The target was the small subunit of nitrite reductase (NAD(P)H).

Target sequence: MTAAPPQARVRLCALTDLVPERGAVALVDGVQVALVRTHDDEVHGIANRDPYSGAHVIARGLVGTRGGVPTVISPMYKQVWDLRTGTCLDGAGSEPVDLRTWPVTVVDGEVWVEPFGDEVTGPPFDRSVT

Starting antibody Fv, numbered sequentially along each chain: VH: EVQLVQSGAEVKKPGSSVKVSCKASGGIFRTYVISWVRQAPGQGLEWMGAIFPQYGITNYAQKFQGRVTITADESTSTAYMELSSLRSEDTAVYYCARYDRARKVLDYWGQGTLVTVSS VL: NFMLTQPHSVSESPGKTVTISCTRSSGSFKINDAQWYQQRPGSAPTTVIYENDRRFSGVPDRFSGSIDSSSNSASLTISGLKTEDEADYYCQSYGSKNRSLIFGGGTKLTVL

Predicted complex (target, then binder):
Amino acid sequence: MTAAPPQARVRLCALTDLVPERGAVALVDGVQVALVRTHDDEVHGIANRDPYSGAHVIARGLVGTRGGVPTVISPMYKQVWDLRTGTCLDGAGSEPVDLRTWPVTVVDGEVWVEPFGDEVTGPPFDRSVT
Amino acid sequence: EVQLVQSGAEVKKPGSSVKVSCKASGGIFRTYVISWVRQAPGQGLEWMGAIFPQYGITNYAQKFQGRVTITADESTSTAYMELSSLRSEDTAVYYCARYDRARKVLDYWGQGTLVTVSS
Amino acid sequence: NFMLTQPHSVSESPGKTVTISCTRSSGSFKINDAQWYQQRPGSAPTTVIYENDRRFSGVPDRFSGSIDSSSNSASLTISGLKTEDEADYYCQSYGSKNRSLIFGGGTKLTVL
């Protein structure tokens, strides 16, 4: 038995709302976050905006593994990211650009995210750096 | 509120090692990324490396590769930085700081730990 | 790796506006943004700006950040200077190649 999340303030969905090995989109502090449920029922939160194309498509990416590392591959230009860290594992010929990740947890079948302090009351944070 | 509290100052001889602790509170420790940053007297900030305890992932600055080991103990919510083969130029204040992966910024800093390396 | 270059010092009078520059030697602040930290004497750094121009929680709105893509530089601007703003200021950015955080050399702000 694990302790309840101490300051996980925002419930996103039930785990069963997510299809294993697929992504769904949530808004966290006004930013589109790709929620990816892996086969082991861990849920990852990663930016939905593909920094190479500008399209909000990472949730529609191909979920897989590379050497035991859970990955997502963008449907646009095939860049590959580590779902745990947002690290770009393969730039597909371009300079690697890492994605933001959110601290998502699953507790008793519910998916939670830890909010940013100032982001709870402020304007949407989704400001692209291009 | 996230807080990071570090172990006390240390005096070390050249050739020895030091292990500095950083105890976290106010959140879910396993989801933190903890960076270590040092500052020699009168000098600027220098990043040493980081750990993501949930996955046991470490990254080290190239300058410190082979001399630094960063670890974490989830049961005590504590990160550790160990620097070996100490030299006088390793005299510095050593900070831990949480790296916010969503904002890509060091958002909360420990108070610092002075390590003095002298004969 | 890349370097972040800051002036060693800047000074300005209370109530005035100061700008602290940070130039990135390679890569782009459009791709890996600038962060700014304040360090008062004898204290740990505190966070001021992230993502080039976003203020951290509790930072007064007289602090602002910007970038200039043509010069690949970031700026921290402090208006309405107060004596309490006297501190060292560091810019920082991320290097994707080596997955490392790089700091500028720091700028000492003196409020005369």
């Amino acid at each position: 038995m694990t302790a309840a999340p101490p300051q996980a303030r925002v419930r996103l969905c039930a785990l069963t709302d997510l299809v294993p090995e697929r992504g769904a989109v949530a808004l966290v502090d006004g930013v589109q976050v790709a929620l990816v449920r892996t086969h082991d029922d861990e849920v990852h939160g990663i930016a939905n905006r593909d920094p190479y194309s500008g399209a909000h498509v990472i949730a529609r990416g191909l979920v897989g593994t590379r050497g035991g590392v859970p990955t997502v591959i963008s449907p646009m230009y095939k860049q590959v990211w580590d779902l745990r860290t947002g690290t770009c594992l393969d730039g597909a010929g371009s300079e690697p650009v890492d994605l933001r990740t959110w601290p998502v947890t699953v507790v008793d079948g519910e998916v939670w995210v830890e909010p940013f302090g100032d982001e709870v009351t402020g304007p949407p944070f989704d400001r692209s750096v291009t | 509120e996230v807080q990071l509290v570090q172990s006390g100052a240390e005096v070390k001889k050249p050739g020895s090692s030091v292990k500095v602790s950083c105890k976290a509170s106010g959140g879910i420790f396993r989801t933190y990324v903890i960076s270590w940053v040092r500052q020699a007297p009168g000098q600027g900030l220098e990043w040493m490396g980081a750990i993501f305890p949930q996955y046991g992932i470490t990254n080290y600055a190239q300058k410190f590769q082979g001399r630094v080991t960063i670890t974490a103990d989830e049961s005590t919510s504590t990160a550790y930085m160990e620097l070996s083969s100490l030299r006088s130029e390793d005299t510095a204040v050593y900070y831990c700081a949480r790296y916010d992966r969503a904002r890509k910024v060091l958002d909360y800093w420990g108070q610092g730990t002075l390590v003095t390396v002298s004969s | 790796n890349f370097m972040l270059t800051q002036p060693h010092s800047v000074s300005e009078s209370p109530g005035k506006t100061v700008t602290i520059s940070c130039t990135r030697s390679s890569g782009s602040f459009k791709i890996n943004d600038a962060q700014w930290y304040q360090q008062r004497p004898g204290s740990a750094p505190t966070t001021v700006i992230y993502e080039n121009d976003r203020r951290f929680s509790g930072v007064p709105d007289r602090f602002s950040g910007s970038i200039d893509s043509s010069s690949n530089s970031a700026s921290l601007t402090i208006s309405g200077l107060k004596t309490e703003d006297e501190a060292d200021y560091y810019c920082q950015s991320y290097g994707s190649k080596n997955r490392s955080l790089i700091f500028g050399g720091g700028t000492k702000l003196t409020v005369l």

All structures and effects described here came from prediction, and none was confirmed by experiment.

The first variant changed light-chain Arg99 to Tyr. The arginine, in CDR-L3, had rested against target Thr87. The mutation was predicted to make the antibody a far less potent binder, and the starting design was kept. The variant could not be placed reliably on the target, and the modest Thr87 contact did not explain so large a loss.

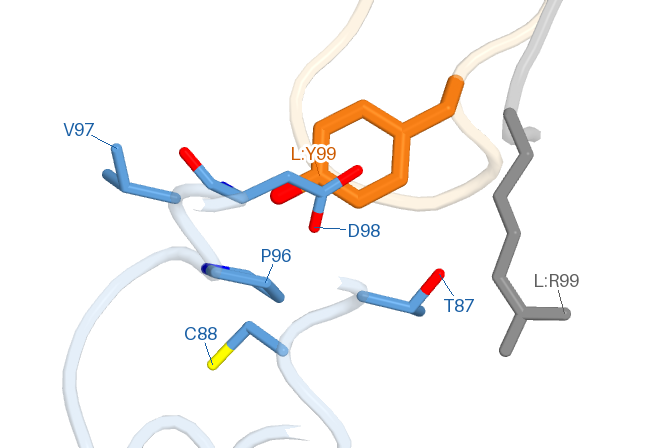
Light-chain Arg99 to Tyr is overlaid on the earlier pose near target Thr87 and Asp98, with the old side chain gray, the new one orange and target residues blue. Only one of the repeated predictions is pictured each time, with dashes for its possible hydrogen bonds; some don't hold up in repeat predictions, and the text doesn't count them.

The second variant combined heavy-chain Tyr55 to Glu with light-chain Lys30 to Ser. The tyrosine, in CDR-H2, had hydrogen-bonded to target Glu42 and leaned on Arg84, while the CDR-L1 lysine had no lasting contact. Predicted affinity weakened greatly, and no dependable binding geometry emerged. Glutamate may have been repelled by target Glu42, although the two mutations were not separated.

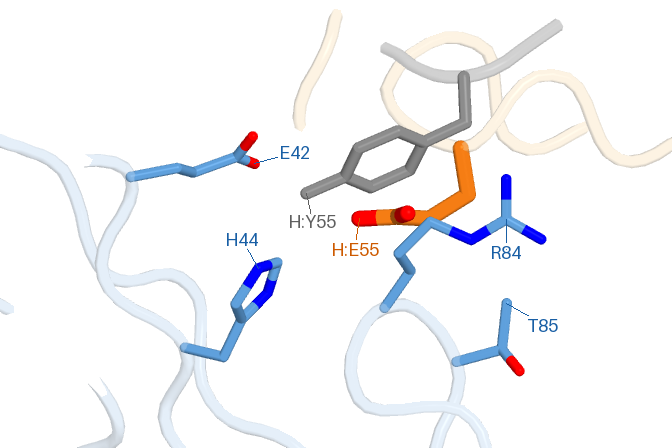
Heavy-chain Tyr55 to Glu is overlaid on the earlier pose beside target Glu42 and Arg84.

Light-chain Glu51 to Trp replaced a CDR-L2 residue that formed a salt bridge with target Arg100 and touched Phe125. The computed change in binding was a large decrease, with the complex left uncertain. Tryptophan could not supply the negative charge, and its bulky ring may also have crowded the site.

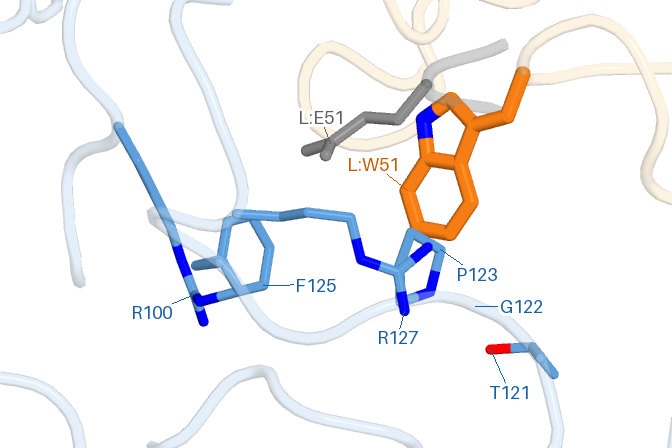
Light-chain Glu51 to Trp is shown with target Arg100, Phe125 and Arg127.

Light-chain Lys30 to Gly removed a side chain that had no regular partner on the target. The modelled antibody was about as potent a binder as before, and the mutation was not retained. The pose shifted, but glycine was equally unengaged, suggesting that the lysine contributed little. This made heavy-chain Tyr55 to Glu the likelier cause of the loss in the second variant.

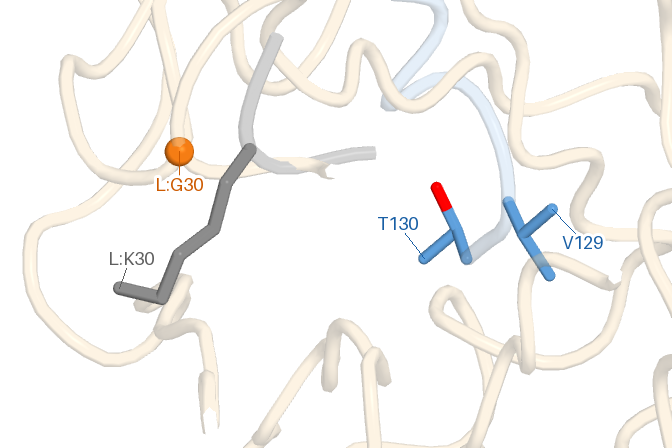
Light-chain Lys30 to Gly is shown with target Val129 and Thr130.

Light-chain Tyr94 to Lys altered a CDR-L3 residue that lay against target Asp98 and hydrogen-bonded to it. Predicted affinity improved, and this became the best design so far. The lysine formed a salt bridge with Asp98. As the antibody shifted, light-chain Arg99 left target Thr87, paired with the same aspartate and hydrogen-bonded to the backbone of target Cys88. The carboxylate was probably better served by positive partners than by a neutral hydroxyl.

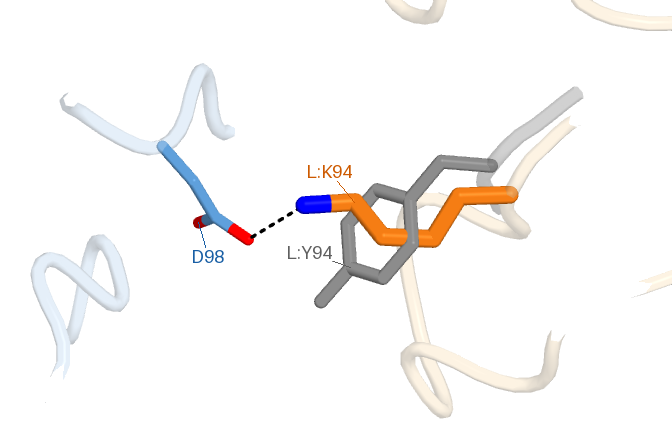
Light-chain Tyr94 to Lys is shown with target Asp98.

On that background, heavy-chain Phe52 to Pro was paired with light-chain Arg99 to Ser. The CDR-H2 phenylalanine had covered target Thr85, and the arginine had engaged target Cys88 and Asp98. Computed binding decreased sharply, and no credible pose was found. Serine was presumably too short to replace the arginine, while proline removed an aromatic surface and may have distorted its loop. Either could have been responsible.

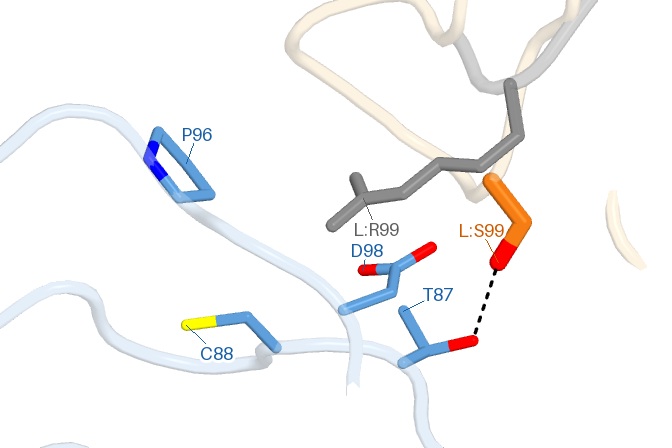
Light-chain Arg99 to Ser is shown with target Thr87, Cys88 and Asp98.

Light-chain Arg55 to Lys exchanged a CDR-L2 residue with no persistent target contact. Expected binding potency was essentially unchanged, and arginine stayed. In a shifted pose the lysine only grazed target Thr121, consistent with a peripheral position that accepted either basic side chain.

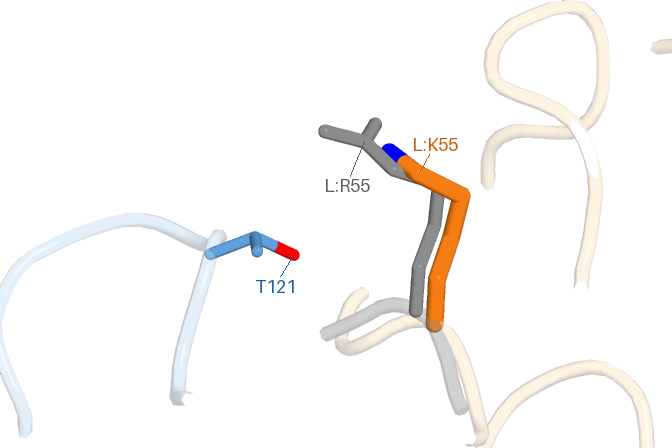
Light-chain Arg55 to Lys is shown with target Thr121.

Another variant joined heavy-chain Phe52 to Met with heavy-chain Arg103 to Asp. The ring had rested on target Thr85, and the CDR-H3 arginine by then only brushed target Arg100. Predicted affinity weakened, and the pair was dropped. Methionine made only glancing contact with target Arg84 and Thr85. The aspartate formed a salt bridge with target Arg100 but also approached the like charge of Asp118. The antibody moved, gaining contacts at target Gly117 and Asp118, while heavy-chain Lys104 parted from target Arg100. Looser packing, repulsion or both may have outweighed the gains.

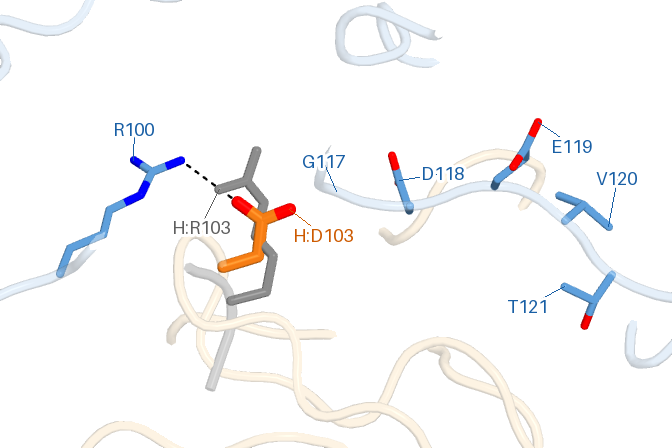
Heavy-chain Arg103 to Asp is shown with target Arg100, Gly117 and Asp118.

Heavy-chain Asp100 to Arg reversed the charge of a CDR-H3 residue lying against target Phe116. The modelled result was a large decrease in binding. Arginine hydrogen-bonded to the backbone of target Asp118 and Glu119, but in the altered pose heavy-chain Gln54 and Tyr55 both lost their hydrogen bonds to target Glu42. Accommodating the longer side chain seemed to draw CDR-H2 away from its partner.

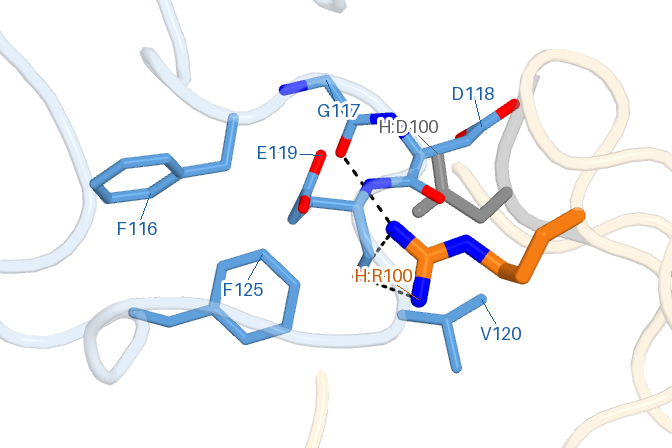
Heavy-chain Asp100 to Arg is shown with target Phe116, Asp118 and Glu119.

Heavy-chain Tyr55 to Gln was next tested with light-chain Ile31 to Tyr. The original tyrosine had contacted target Glu42 and Arg84, and the CDR-L1 isoleucine had touched target Glu95. Together the mutations were predicted to render the antibody a less potent binder, and they were set aside. The new light-chain tyrosine spanned target Glu95 and Val97, whereas the glutamine kept only target Arg84. Some contacts formed elsewhere, but heavy-chain Gln54 released target Glu42, and heavy-chain Ala102 lost its backbone hydrogen bonds to target Arg100 and Thr101. These losses plausibly cost more than the added contacts returned.

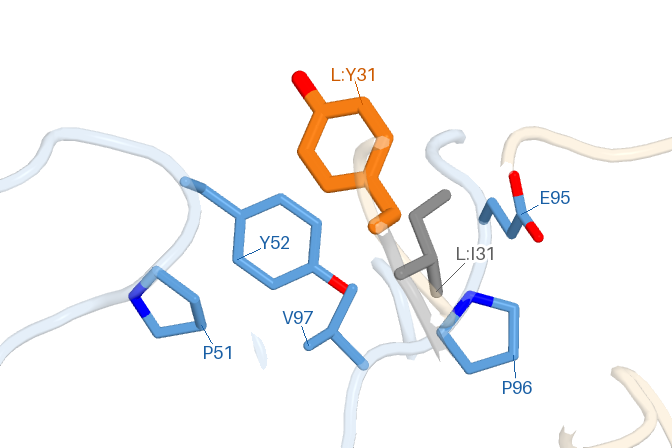
Light-chain Ile31 to Tyr is shown with target Tyr52, Glu95 and Val97.

Two heavy-chain mutations, Tyr55 to Leu and Asp100 to Asn, replaced the neighbor of target Glu42 and Arg84 and the neighbor of target Phe116, respectively. Computed affinity weakened greatly. Leucine still met Arg84 and asparagine still met Phe116, but the pose changed and the CDR-H2 hydrogen bonds to Glu42 disappeared again. Although not isolated here, the loss of tyrosine was the likelier cause, since acidic, amide and aliphatic replacements had all accompanied poorer predictions.

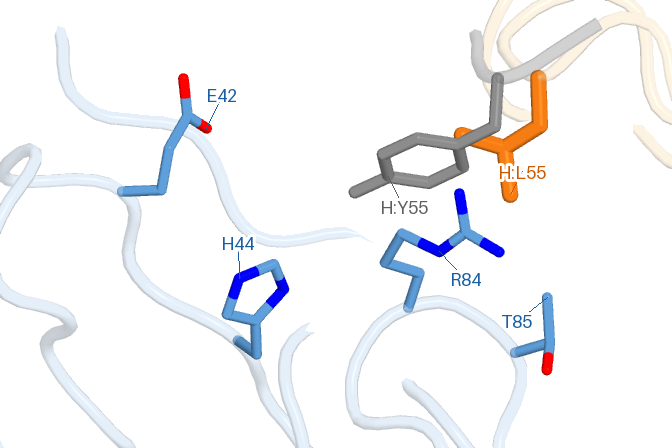
Heavy-chain Tyr55 to Leu is shown with target Glu42 and Arg84.

Heavy-chain Ala102 to Glu came together with light-chain Arg55 to Met. The CDR-H3 alanine had nestled against target Trp102 and Phe116, with its backbone hydrogen-bonded to target Arg100 and Thr101. The light-chain arginine had no stable partner. Predicted binding showed a steep decrease, and the complex could not be modelled with confidence. A larger, charged side chain probably fitted poorly beside those aromatic rings, though a contribution from the methionine could not be excluded.

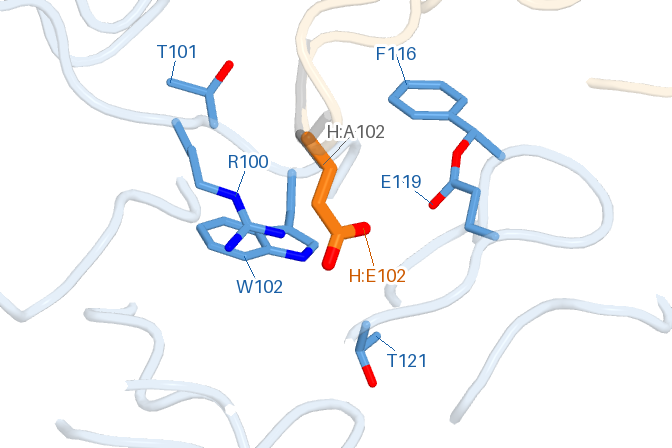
Heavy-chain Ala102 to Glu is overlaid on the earlier pose near target Thr101, Trp102 and Phe116.

Heavy-chain Arg101 to Ser was combined with light-chain Asn52 to Val. The CDR-H3 arginine had hydrogen-bonded to target Thr101 and the backbone of target Arg84, while the CDR-L2 asparagine made no consistent contact. The antibody was expected to bind far less potently, and its placement was unresolved. Serine presumably lacked the reach to link those two target segments, but the effect of the valine was not tested separately.

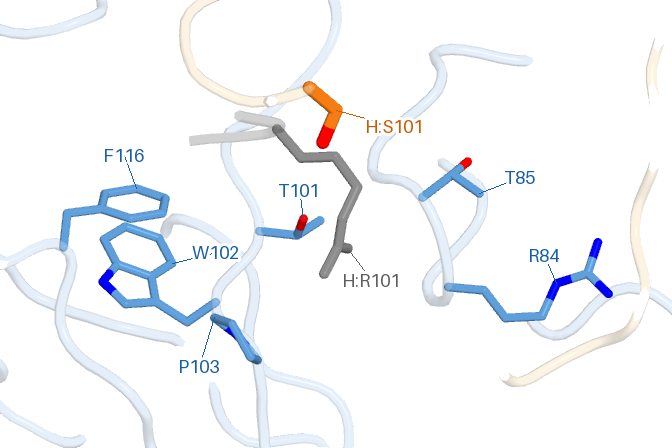
Heavy-chain Arg101 to Ser is shown with target Arg84, Thr85 and Thr101.

In the light chain, Ile31 to Tyr was then paired with Gly95 to Asp. The isoleucine had touched target Glu95, and the CDR-L3 glycine had no sustained contact. Modelled affinity improved, and both mutations joined light-chain Lys94 in the best design so far. The tyrosine lay across target Tyr52, Glu95 and Val97, while the aspartate found no regular partner. In the adjusted pose, light-chain Arg24, Ser28 and Asn32 gained polar contacts with target Glu95, and light-chain Arg99 released target Cys88 and Asp98. The broader ring offered a plausible explanation, but it was never tested alone, and the aspartate might have helped by shaping its loop.

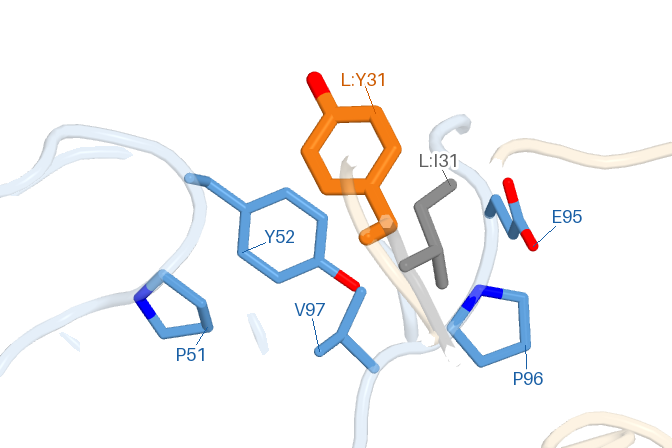
Light-chain Ile31 to Tyr is shown among target Pro51, Tyr52, Glu95 and Val97.

Heavy-chain Asp100 to Asn was combined with heavy-chain Lys104 to Met, both in CDR-H3. The aspartate by then only skimmed target Phe116, and the lysine lay along target Arg100 while hydrogen-bonding to the backbone of target Asp98. The computed change in binding was an increase, and both mutations were kept. Asparagine hydrogen-bonded to the Phe116 backbone, and methionine stretched along target Asp98, Leu99 and Arg100. The pose shifted, costing light-chain Ser28 and Asn32 their hydrogen bonds around target Glu95. Neutral residues may have suited both sites, as the amide offered a donor that aspartate lacked and methionine provided packing without a positive charge beside Arg100. Their separate contributions remained unknown.

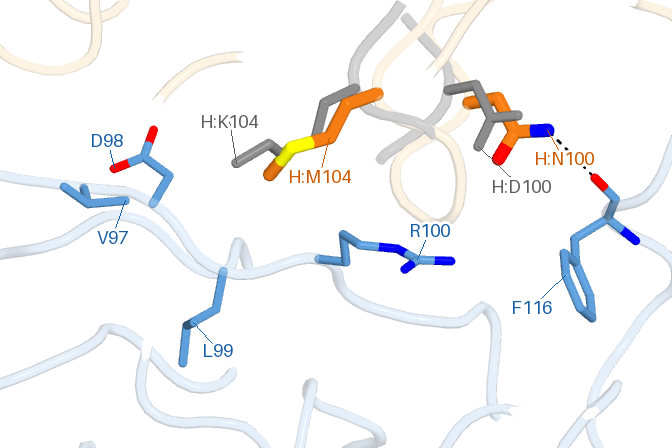
Heavy-chain Lys104 to Met and Asp100 to Asn are shown with target Asp98, Leu99, Arg100 and Phe116.

This variant was the best overall, with a confidently modelled interface and far stronger predicted binding than the start. It carried light-chain Ile31 to Tyr, Tyr94 to Lys and Gly95 to Asp, and heavy-chain Asp100 to Asn and Lys104 to Met.

Final sequence: VH: EVQLVQSGAEVKKPGSSVKVSCKASGGIFRTYVISWVRQAPGQGLEWMGAIFPQYGITNYAQKFQGRVTITADESTSTAYMELSSLRSEDTAVYYCARYNRARMVLDYWGQGTLVTVSS VL: NFMLTQPHSVSESPGKTVTISCTRSSGSFKYNDAQWYQQRPGSAPTTVIYENDRRFSGVPDRFSGSIDSSSNSASLTISGLKTEDEADYYCQSKDSKNRSLIFGGGTKLTVL

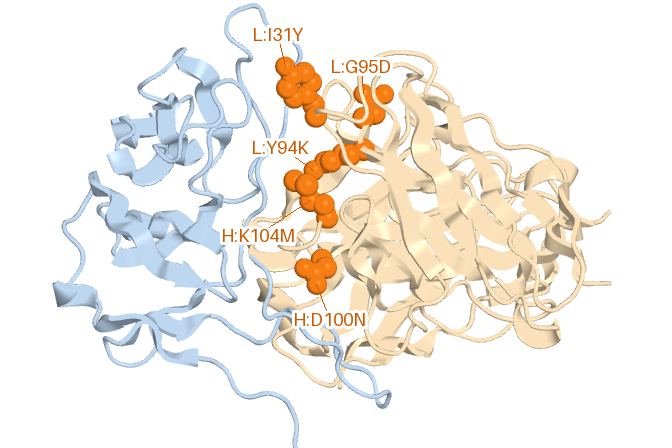
The final complex is shown with the target pale blue, the antibody pale orange and side chains that differ from the start as orange spheres.

The predictions favored a heavy-chain CDR-H3 held against target Arg100 and Thr101, with a long hydrogen-bond donor at position 101, a small side chain at 102, and an amide at 100 together with a flexible nonpolar residue at 104. In CDR-H2 they favored aromatics, with Phe52 over target Thr85 and Tyr55 reaching target Glu42. In the light chain they preferred complementary charges, Glu51 for target Arg100 and Lys94 for target Asp98, along with Arg99 beside target Thr87 and, in company with Asp95, a tyrosine at 31 against target Val97. They argued against arginine at heavy-chain 100, a larger acidic residue at heavy-chain 102, tryptophan at light-chain 51, and new contacts gained at the expense of the hydrogen bonds to target Glu42 and Thr101.